# A nanobody against a betaproteobacterial STAS domain

The starting nanobody lies across a largely helical face of its target, a STAS domain-containing protein from Betaproteobacteria.

Target sequence: MTTTGAEVVRLEGALTMRSVGAWVNRPLPAGDVVVDFSAVGEADSAALALLLEWMRRTRKSGSAVTVRALPAGLLSLAALYDLSDLLSLSR

Starting nanobody: QVQLVESGGGLVQAGGSLRLSCAASGSISGVFYMGWYRQAPGKQRELVAAIDSGGNPFYADSVKGRFTISRDNAKNTVYLQMNSLKPGDTAVYYCNLLRVGRGKMYDYWGQGTQVTVSS

Predicted complex (target, then binder):
Amino acid sequence: MTTTGAEVVRLEGALTMRSVGAWVNRPLPAGDVVVDFSAVGEADSAALALLLEWMRRTRKSGSAVTVRALPAGLLSLAALYDLSDLLSLSR
Amino acid sequence: QVQLVESGGGLVQAGGSLRLSCAASGSISGVFYMGWYRQAPGKQRELVAAIDSGGNPFYADSVKGRFTISRDNAKNTVYLQMNSLKPGDTAVYYCNLLRVGRGKMYDYWGQGTQVTVSS
Repeated sequence: MTTTGAEVVRLEGALTMRSVGAWVNRPLPAGDVVVDFSAVGEADSAALALLLEWMRRTRKSGSAVTVRALPAGLLSLAALYDLSDLLSLSR
Repeated sequence: QVQLVESGGGLVQAGGSLRLSCAASGSISGVFYMGWYRQAPGKQRELVAAIDSGGNPFYADSVKGRFTISRDNAKNTVYLQMNSLKPGDTAVYYCNLLRVGRGKMYDYWGQGTQVTVSS
């Protein structure tokens, strides 16, 4: 038995202050969620805000958000804002 | 504890403007963002705008170009300037503050302020 119930939300395109508005109010799958950045191009701190909003909603129901394929620029921004532990980004 | 006090709601004609304020007090270290959500009757609460501690705003697509969020760090207050208001903007607007620290998030909400836009 493996824990395979996590849904993958694949982000794509730019995740910047100009574009994150299309994602932010999107309904999320129930349960644990994996947010996949493999198709994301340009990103700024708005992508971190999106992650925190989604994490807030998911944790409210007792579930977790994990992150896959986070671009190096966002990893650096997360460290700058002291968010690495909250987002479980350490490796 | 954090307390949030909203003000500035009211009745306005379509095309008009309102400015909402939300003042935060209490244990406000570690704030990641403050912002505004809204909920119309029969609808789910949706994010309108938020601004992080560095002053970087973001907006839902439905309000881009019409609403502006700003923050006064000295007063721990955020403002939402709402221009070109439409009847579809009618909702209760809630202030939200999100704190982060030690791998945890802390979520605070105001009581809400009514915005009504008449045609």

Numbering runs sequentially along each chain, without an antibody scheme. Every structure and outcome here is a computer prediction, with nothing measured in a laboratory.

The binder's F32, F58, L98, V100 and M105 cover a nonpolar stretch that includes the target's V20, A49, L52, L83 and L86. Beside it, the target's R56 forms a salt bridge with binder D107 and hydrogen bonds with binder Y33, Y37 and N96. Binder L47, D61 and K64 meet the target between R18 and N25. Each trial mutates the incumbent, the best design so far, and is compared with it.

## Trial 1: G to S at position 103

G to S at position 103, in CDR3, is predicted to be neutral. The glycine only grazes the target's L86, whereas serine hydrogen-bonds to the target's D85. That bond may do little more than replace bonds to water. The starting design remains the incumbent.

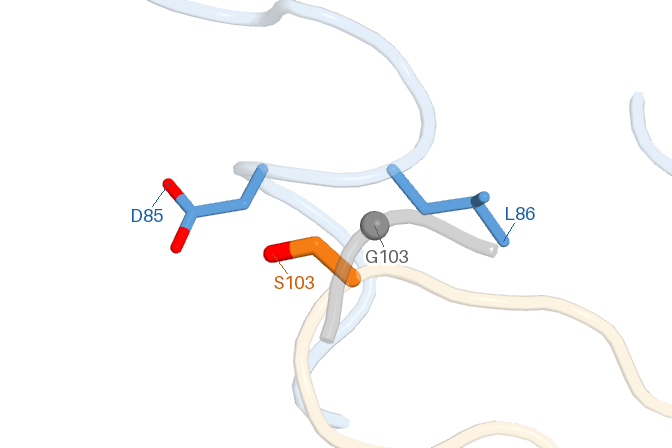
G to S at position 103 near target D85 and L86, with the old side chain gray, the new one orange and target residues blue. Only one of the repeated predictions is pictured each time, with dashes for its possible hydrogen bonds; the discussion ignores those that don't recur across predictions.

## Trial 2: N to D at position 56

Predicted affinity is about the same with N to D at position 56, in CDR2. Asparagine brushes the target's M17, S45 and Y81, and aspartate only S45, so there seems little to lose. The mutation is not kept.

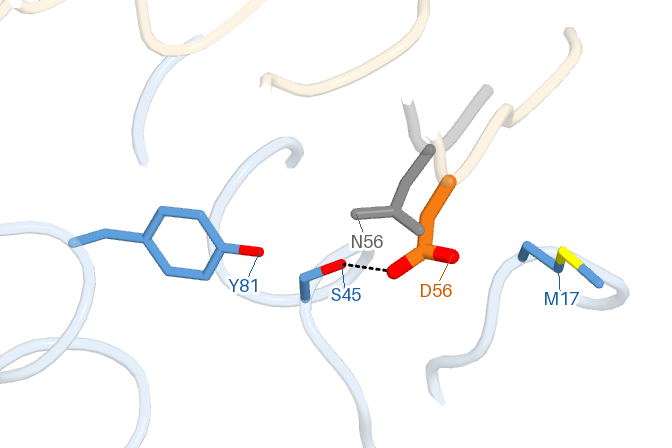
N to D at position 56, with target M17, S45 and Y81.

## Trial 3: D to Q at position 107

D to Q at position 107, in CDR3, gives a far poorer predicted binder. Uncharged glutamine cannot reproduce the salt bridge to the target's R56. This may contribute, but the variant has no reliable placement to inspect.

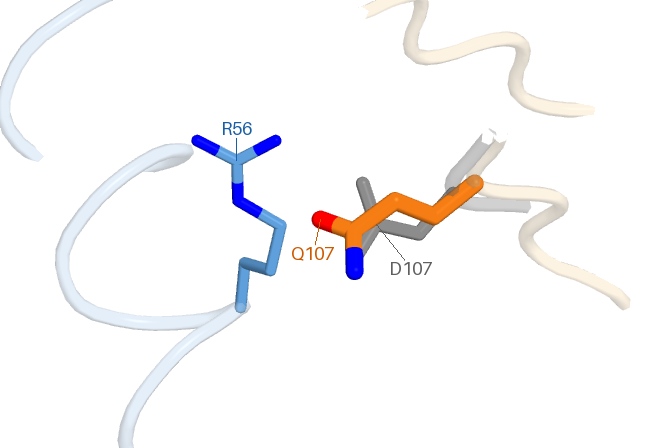
D to Q at position 107, overlaid on the earlier pose, with target R56.

## Trial 4: N to R at position 96

N to R at position 96, at the base of CDR3, is predicted to be strongly deleterious. Asparagine hydrogen-bonds to the target's R56, and a long, positive replacement could crowd and repel it. The variant's own pose is uncertain.

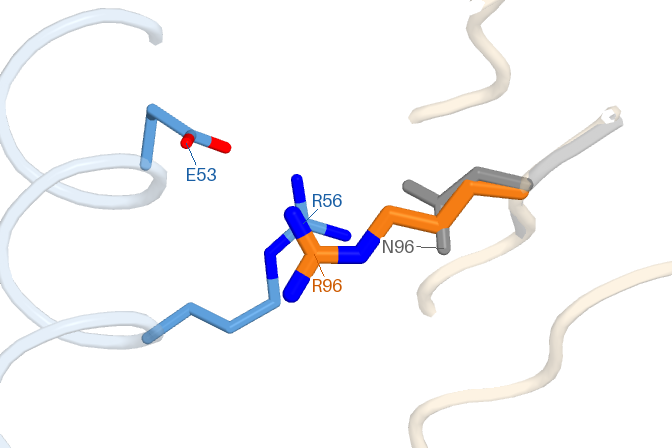
N to R at position 96, overlaid on the earlier pose, with target E53 and R56.

## Trial 5: M to L at position 105

M to L at position 105, in CDR3, is predicted to be harmless. Methionine lies against the target's L52, M55, R56, R59 and L86, while leucine retains just L86, and binder N56 settles against target M17. The broader coverage appears dispensable, though methionine stays.

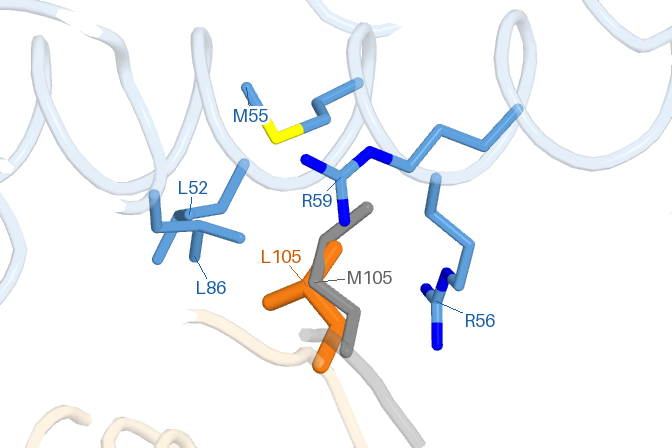
M to L at position 105, with target L52, M55, R56, R59 and L86.

## Trial 6: G to R at position 30 and D to W at position 107

With G to R at position 30, in CDR1, and D to W at position 107, the design is expected to be a stronger binder. Neither residue at position 30 holds a steady contact. Tryptophan trades the salt bridge for a broad surface against the target's L52, E53 and R56. Binder W109 also meets that arginine, which loses its hydrogen bonds to binder Y33, Y37 and N96. The trial cannot divide the credit, and both mutations enter the incumbent.

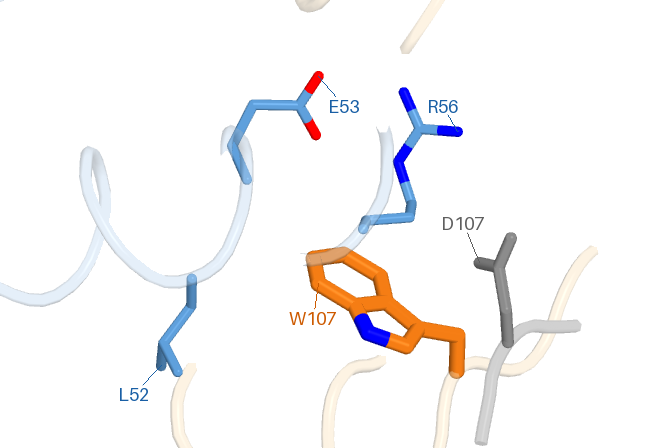
D to W at position 107, with target L52, E53 and R56.

## Trial 7: F to Y at position 32 and N to M at position 56

Predicted affinity is far lower after F to Y at position 32, in CDR1, and N to M at position 56. In the incumbent, F32 nestles among the target's L48, A49, L52 and Y81, and binder N56 touches target M17. Burying a hydroxyl could be costly, but no dependable pose emerges, and either mutation could be responsible.

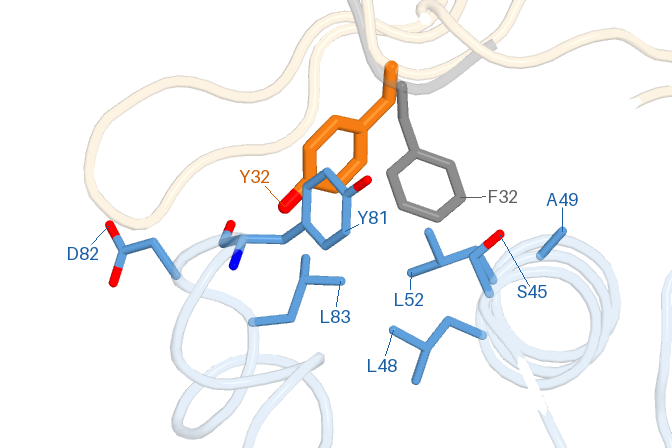
F to Y at position 32, overlaid on the earlier pose, with target residues including L48, A49, L52 and Y81.

## Trial 8: F to W at position 32

F to W at position 32, made alone, is predicted to be very harmful. The variant cannot be placed with confidence. The site around the target's A49 and L52 may fit phenylalanine too closely to admit a larger side chain.

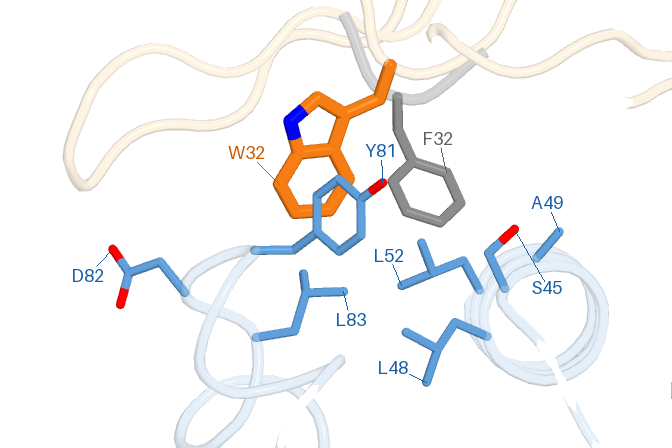
F to W at position 32, overlaid on the earlier pose, with target residues including L48, A49, L52 and Y81.

## Trial 9: G to R at position 103

G to R at position 103 is expected to make a much weaker binder. Glycine skims the target's D82 and L86, while arginine forms salt bridges with target D82 and D85 and a backbone hydrogen bond with target Y81. These attractive contacts belong to a different pose, however. Unlike serine, arginine may be accommodated only at the expense of the overall fit.

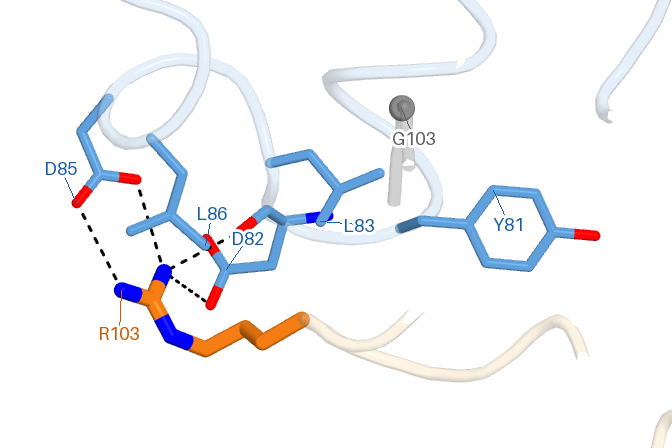
G to R at position 103, with the old binder overlaid on the new pose and target Y81, D82, L83, D85 and L86.

## Trial 10: W to Y at position 107

W to Y at position 107 lowers predicted affinity sharply and leaves the pose unresolved. Tyrosine may cover the target's L52, E53 and R56 less well than tryptophan, while also lacking the charge that aspartate offers.

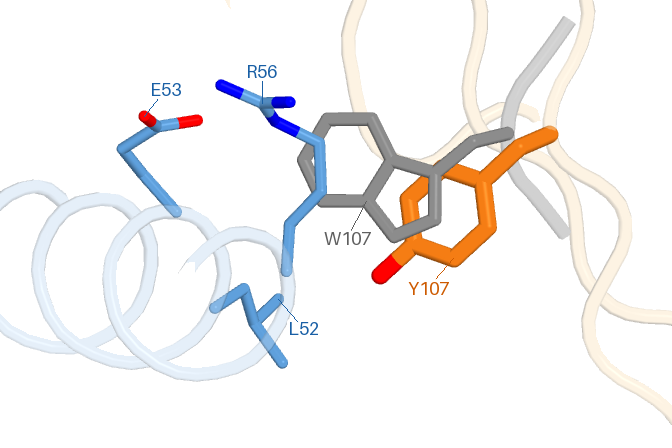
W to Y at position 107, overlaid on the earlier pose, with target L52, E53 and R56.

## Trial 11: D to I at position 52

D to I at position 52, in CDR2, is predicted to be beneficial. Aspartate hydrogen-bonds to the target's S45, whereas isoleucine rests against both S45 and A49. Covering these small side chains with hydrocarbon plausibly costs less than holding a charge there. This design becomes the incumbent.

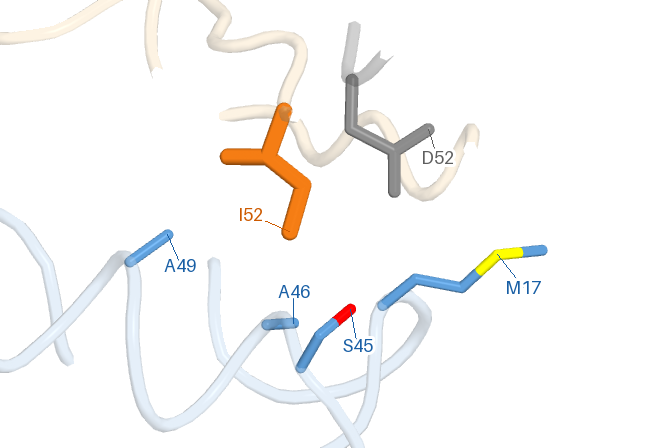
D to I at position 52, with target M17, S45, A46 and A49.

## Trial 12: Y to I at position 59

Y to I at position 59, in CDR2, yields a much poorer predicted binder. Both residues make only glancing contact with the target's G21, so the contacts do not explain the loss.

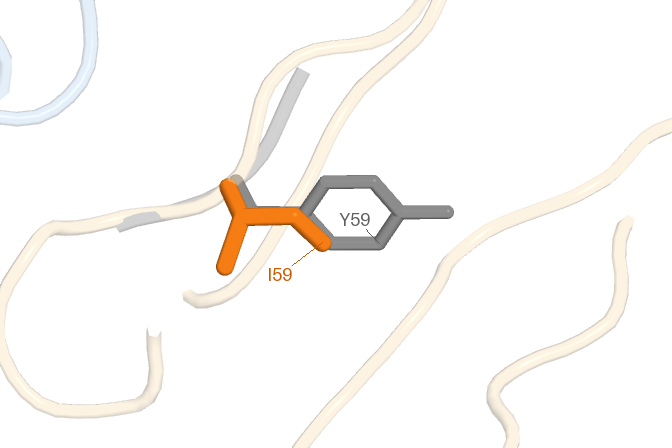
Y to I at position 59, with no target residue close enough to draw.

## Trial 13: Y to R at position 33

Predicted affinity is lower with Y to R at position 33, in CDR1. Tyrosine leans on the target's A49, while arginine merely brushes target E53, forming no salt bridge. A charge seems poorly compensated here, and a new contact between binder E46 and target N25 does not offset the loss.

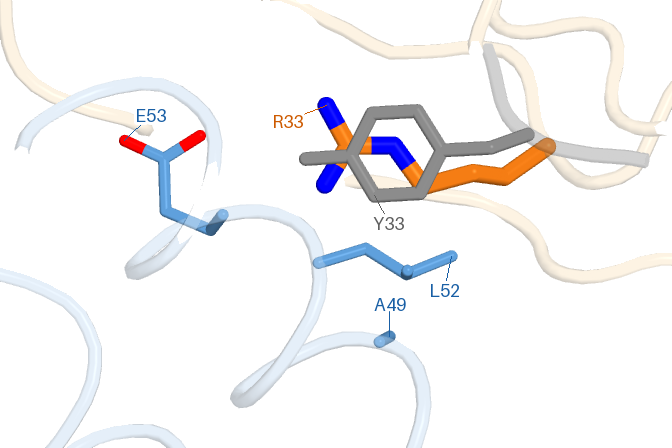
Y to R at position 33, with target A49, L52 and E53.

## Trial 14: W to D at position 107

Restoring aspartate, by W to D at position 107, is predicted to be neutral. Tryptophan's contact with the target's L52 goes, but target R56 regains its salt bridge and its hydrogen bonds to binder Y33 and Y37. The two arrangements appear comparable in this background, which cautions against crediting the earlier paired gain to tryptophan alone. The incumbent keeps W107.

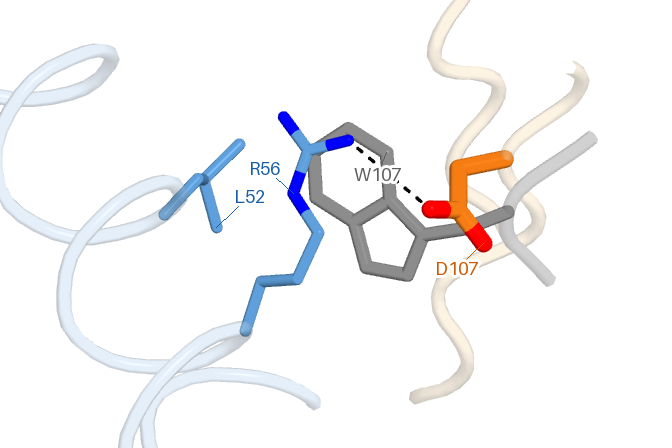
W to D at position 107, with target L52 and R56.

## Trial 15: Y to D at position 33

Y to D at position 33 is predicted to be severely deleterious, and no trustworthy pose results. Aspartate would replace the ring on the target's A49 with a negative charge near target E53. Both signs of charge now look unwelcome here.

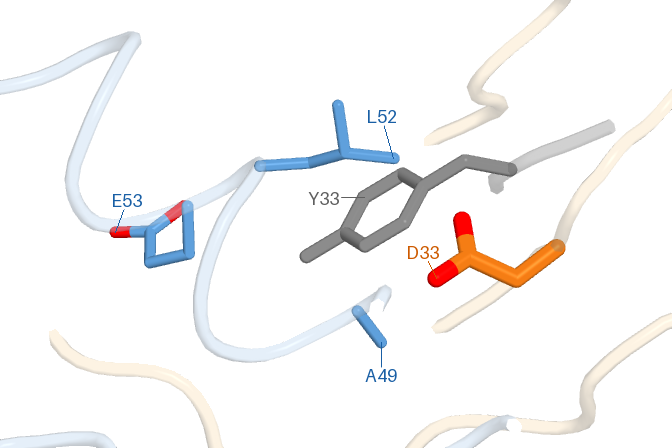
Y to D at position 33, overlaid on the earlier pose, with target A49, L52 and E53.

## Trial 16: Y to M at position 33

Y to M at position 33 produces a better predicted binder. Methionine touches the target's A49 more lightly than tyrosine does, but binder F32 gains contact with target L48, binder I52 with target Y81, and binder E46 with target N25. A flexible, uncharged side chain may let its neighbours settle closer. The mutation joins the incumbent.

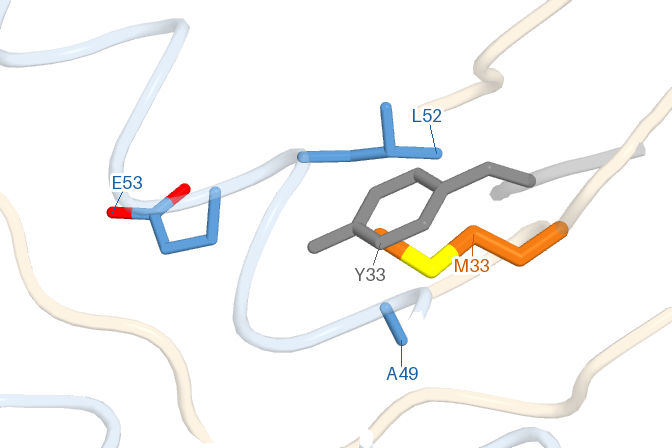
Y to M at position 33, with target A49, L52 and E53.

## Trial 17: F to G at position 58 and Y to V at position 59

Together, F to G at position 58 and Y to V at position 59, both in CDR2, are expected to weaken binding greatly. Phenylalanine covers the target's M17, V20 and A49, while glycine scarcely reaches M17. Valine, like tyrosine, only grazes target G21. CDR3 gains backbone bonds to target D82, but binder F32 and I52 each lose contact. The missing ring is a plausible cause, yet valine resembles the isoleucine of trial 12, so neither mutation can be singled out.

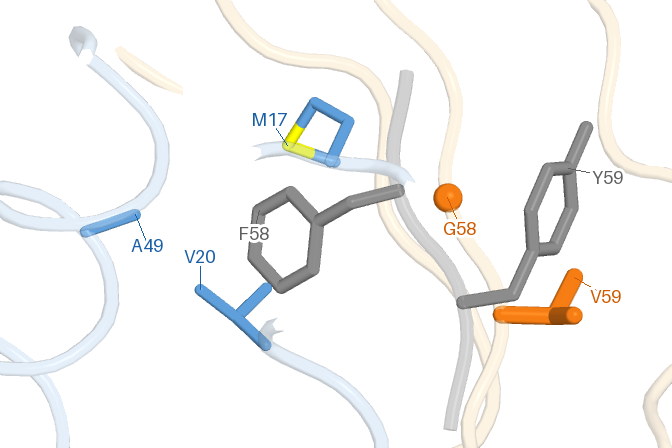
F to G at position 58 and Y to V at position 59, with target M17, V20 and A49.

## Trial 18: Y to H at position 59

Y to H at position 59 leaves predicted affinity essentially unchanged. The faint contact with the target's G21 persists, and binder R30 gains a salt bridge to target D82. Histidine's tolerance suggests that a flat ring supports the binder's local structure better than a beta-branched side chain does. Tyrosine is retained.

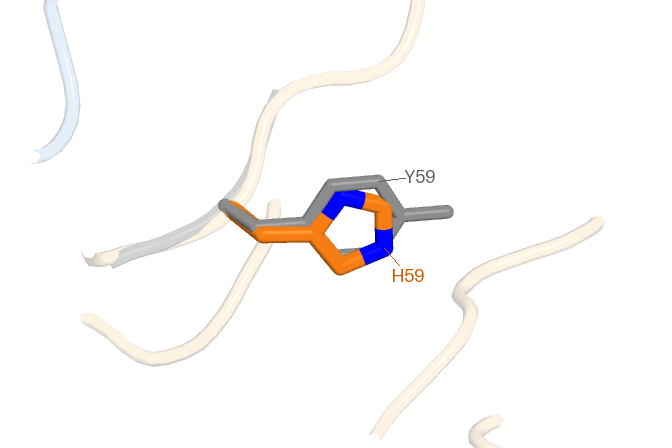
Y to H at position 59, with no target residue close enough to draw.

## Trial 19: I to P at position 52

I to P at position 52 is predicted to be harmful. Isoleucine fits against the target's S45, A49 and Y81, whereas proline just brushes the first two and may also constrain the loop. Gains elsewhere, including binder R30 pairing with target D82, do not compensate.

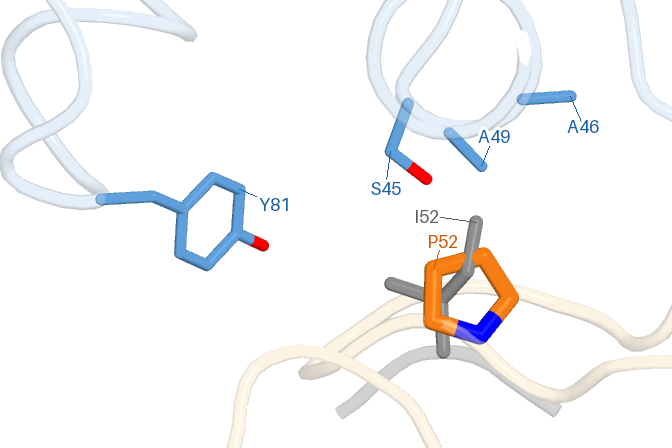
I to P at position 52, with target S45, A46, A49 and Y81.

## The final design

The best design comes from trial 16 and carries G to R at position 30, Y to M at position 33, D to I at position 52 and D to W at position 107. Its predicted affinity is far higher than at the start, and its interface is modelled with confidence.

Final nanobody: QVQLVESGGGLVQAGGSLRLSCAASGSISRVFMMGWYRQAPGKQRELVAAIISGGNPFYADSVKGRFTISRDNAKNTVYLQMNSLKPGDTAVYYCNLLRVGRGKMYWYWGQGTQVTVSS

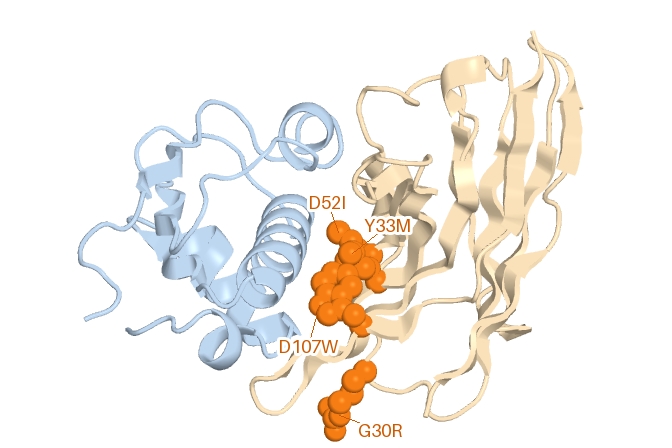
The final complex, with the target pale blue, the binder pale orange and side chains that differ from the start as orange spheres.

## What the target wants

The predictions favor closely fitted, nonpolar coverage of the surface around the target's A49, L52 and Y81. On the binder, this means phenylalanine at 32, isoleucine at 52 and a flexible, uncharged residue such as methionine at 33. Binder F58 extends the coverage to target M17 and V20, though it is never tested alone. Position 105 accepts methionine or leucine against target L86.

Facing the target's R56, the predictions favor tryptophan or aspartate at binder position 107, over glutamine or tyrosine. They also favor a ring at binder position 59 and a small residue at 103.

The changes to avoid in the binder are tryptophan at 32, charge at 33, proline at 52, isoleucine at 59 and arginine at 96 or 103. New polar contacts with the target's D82 and D85 bring no predicted gain in the variants that form them.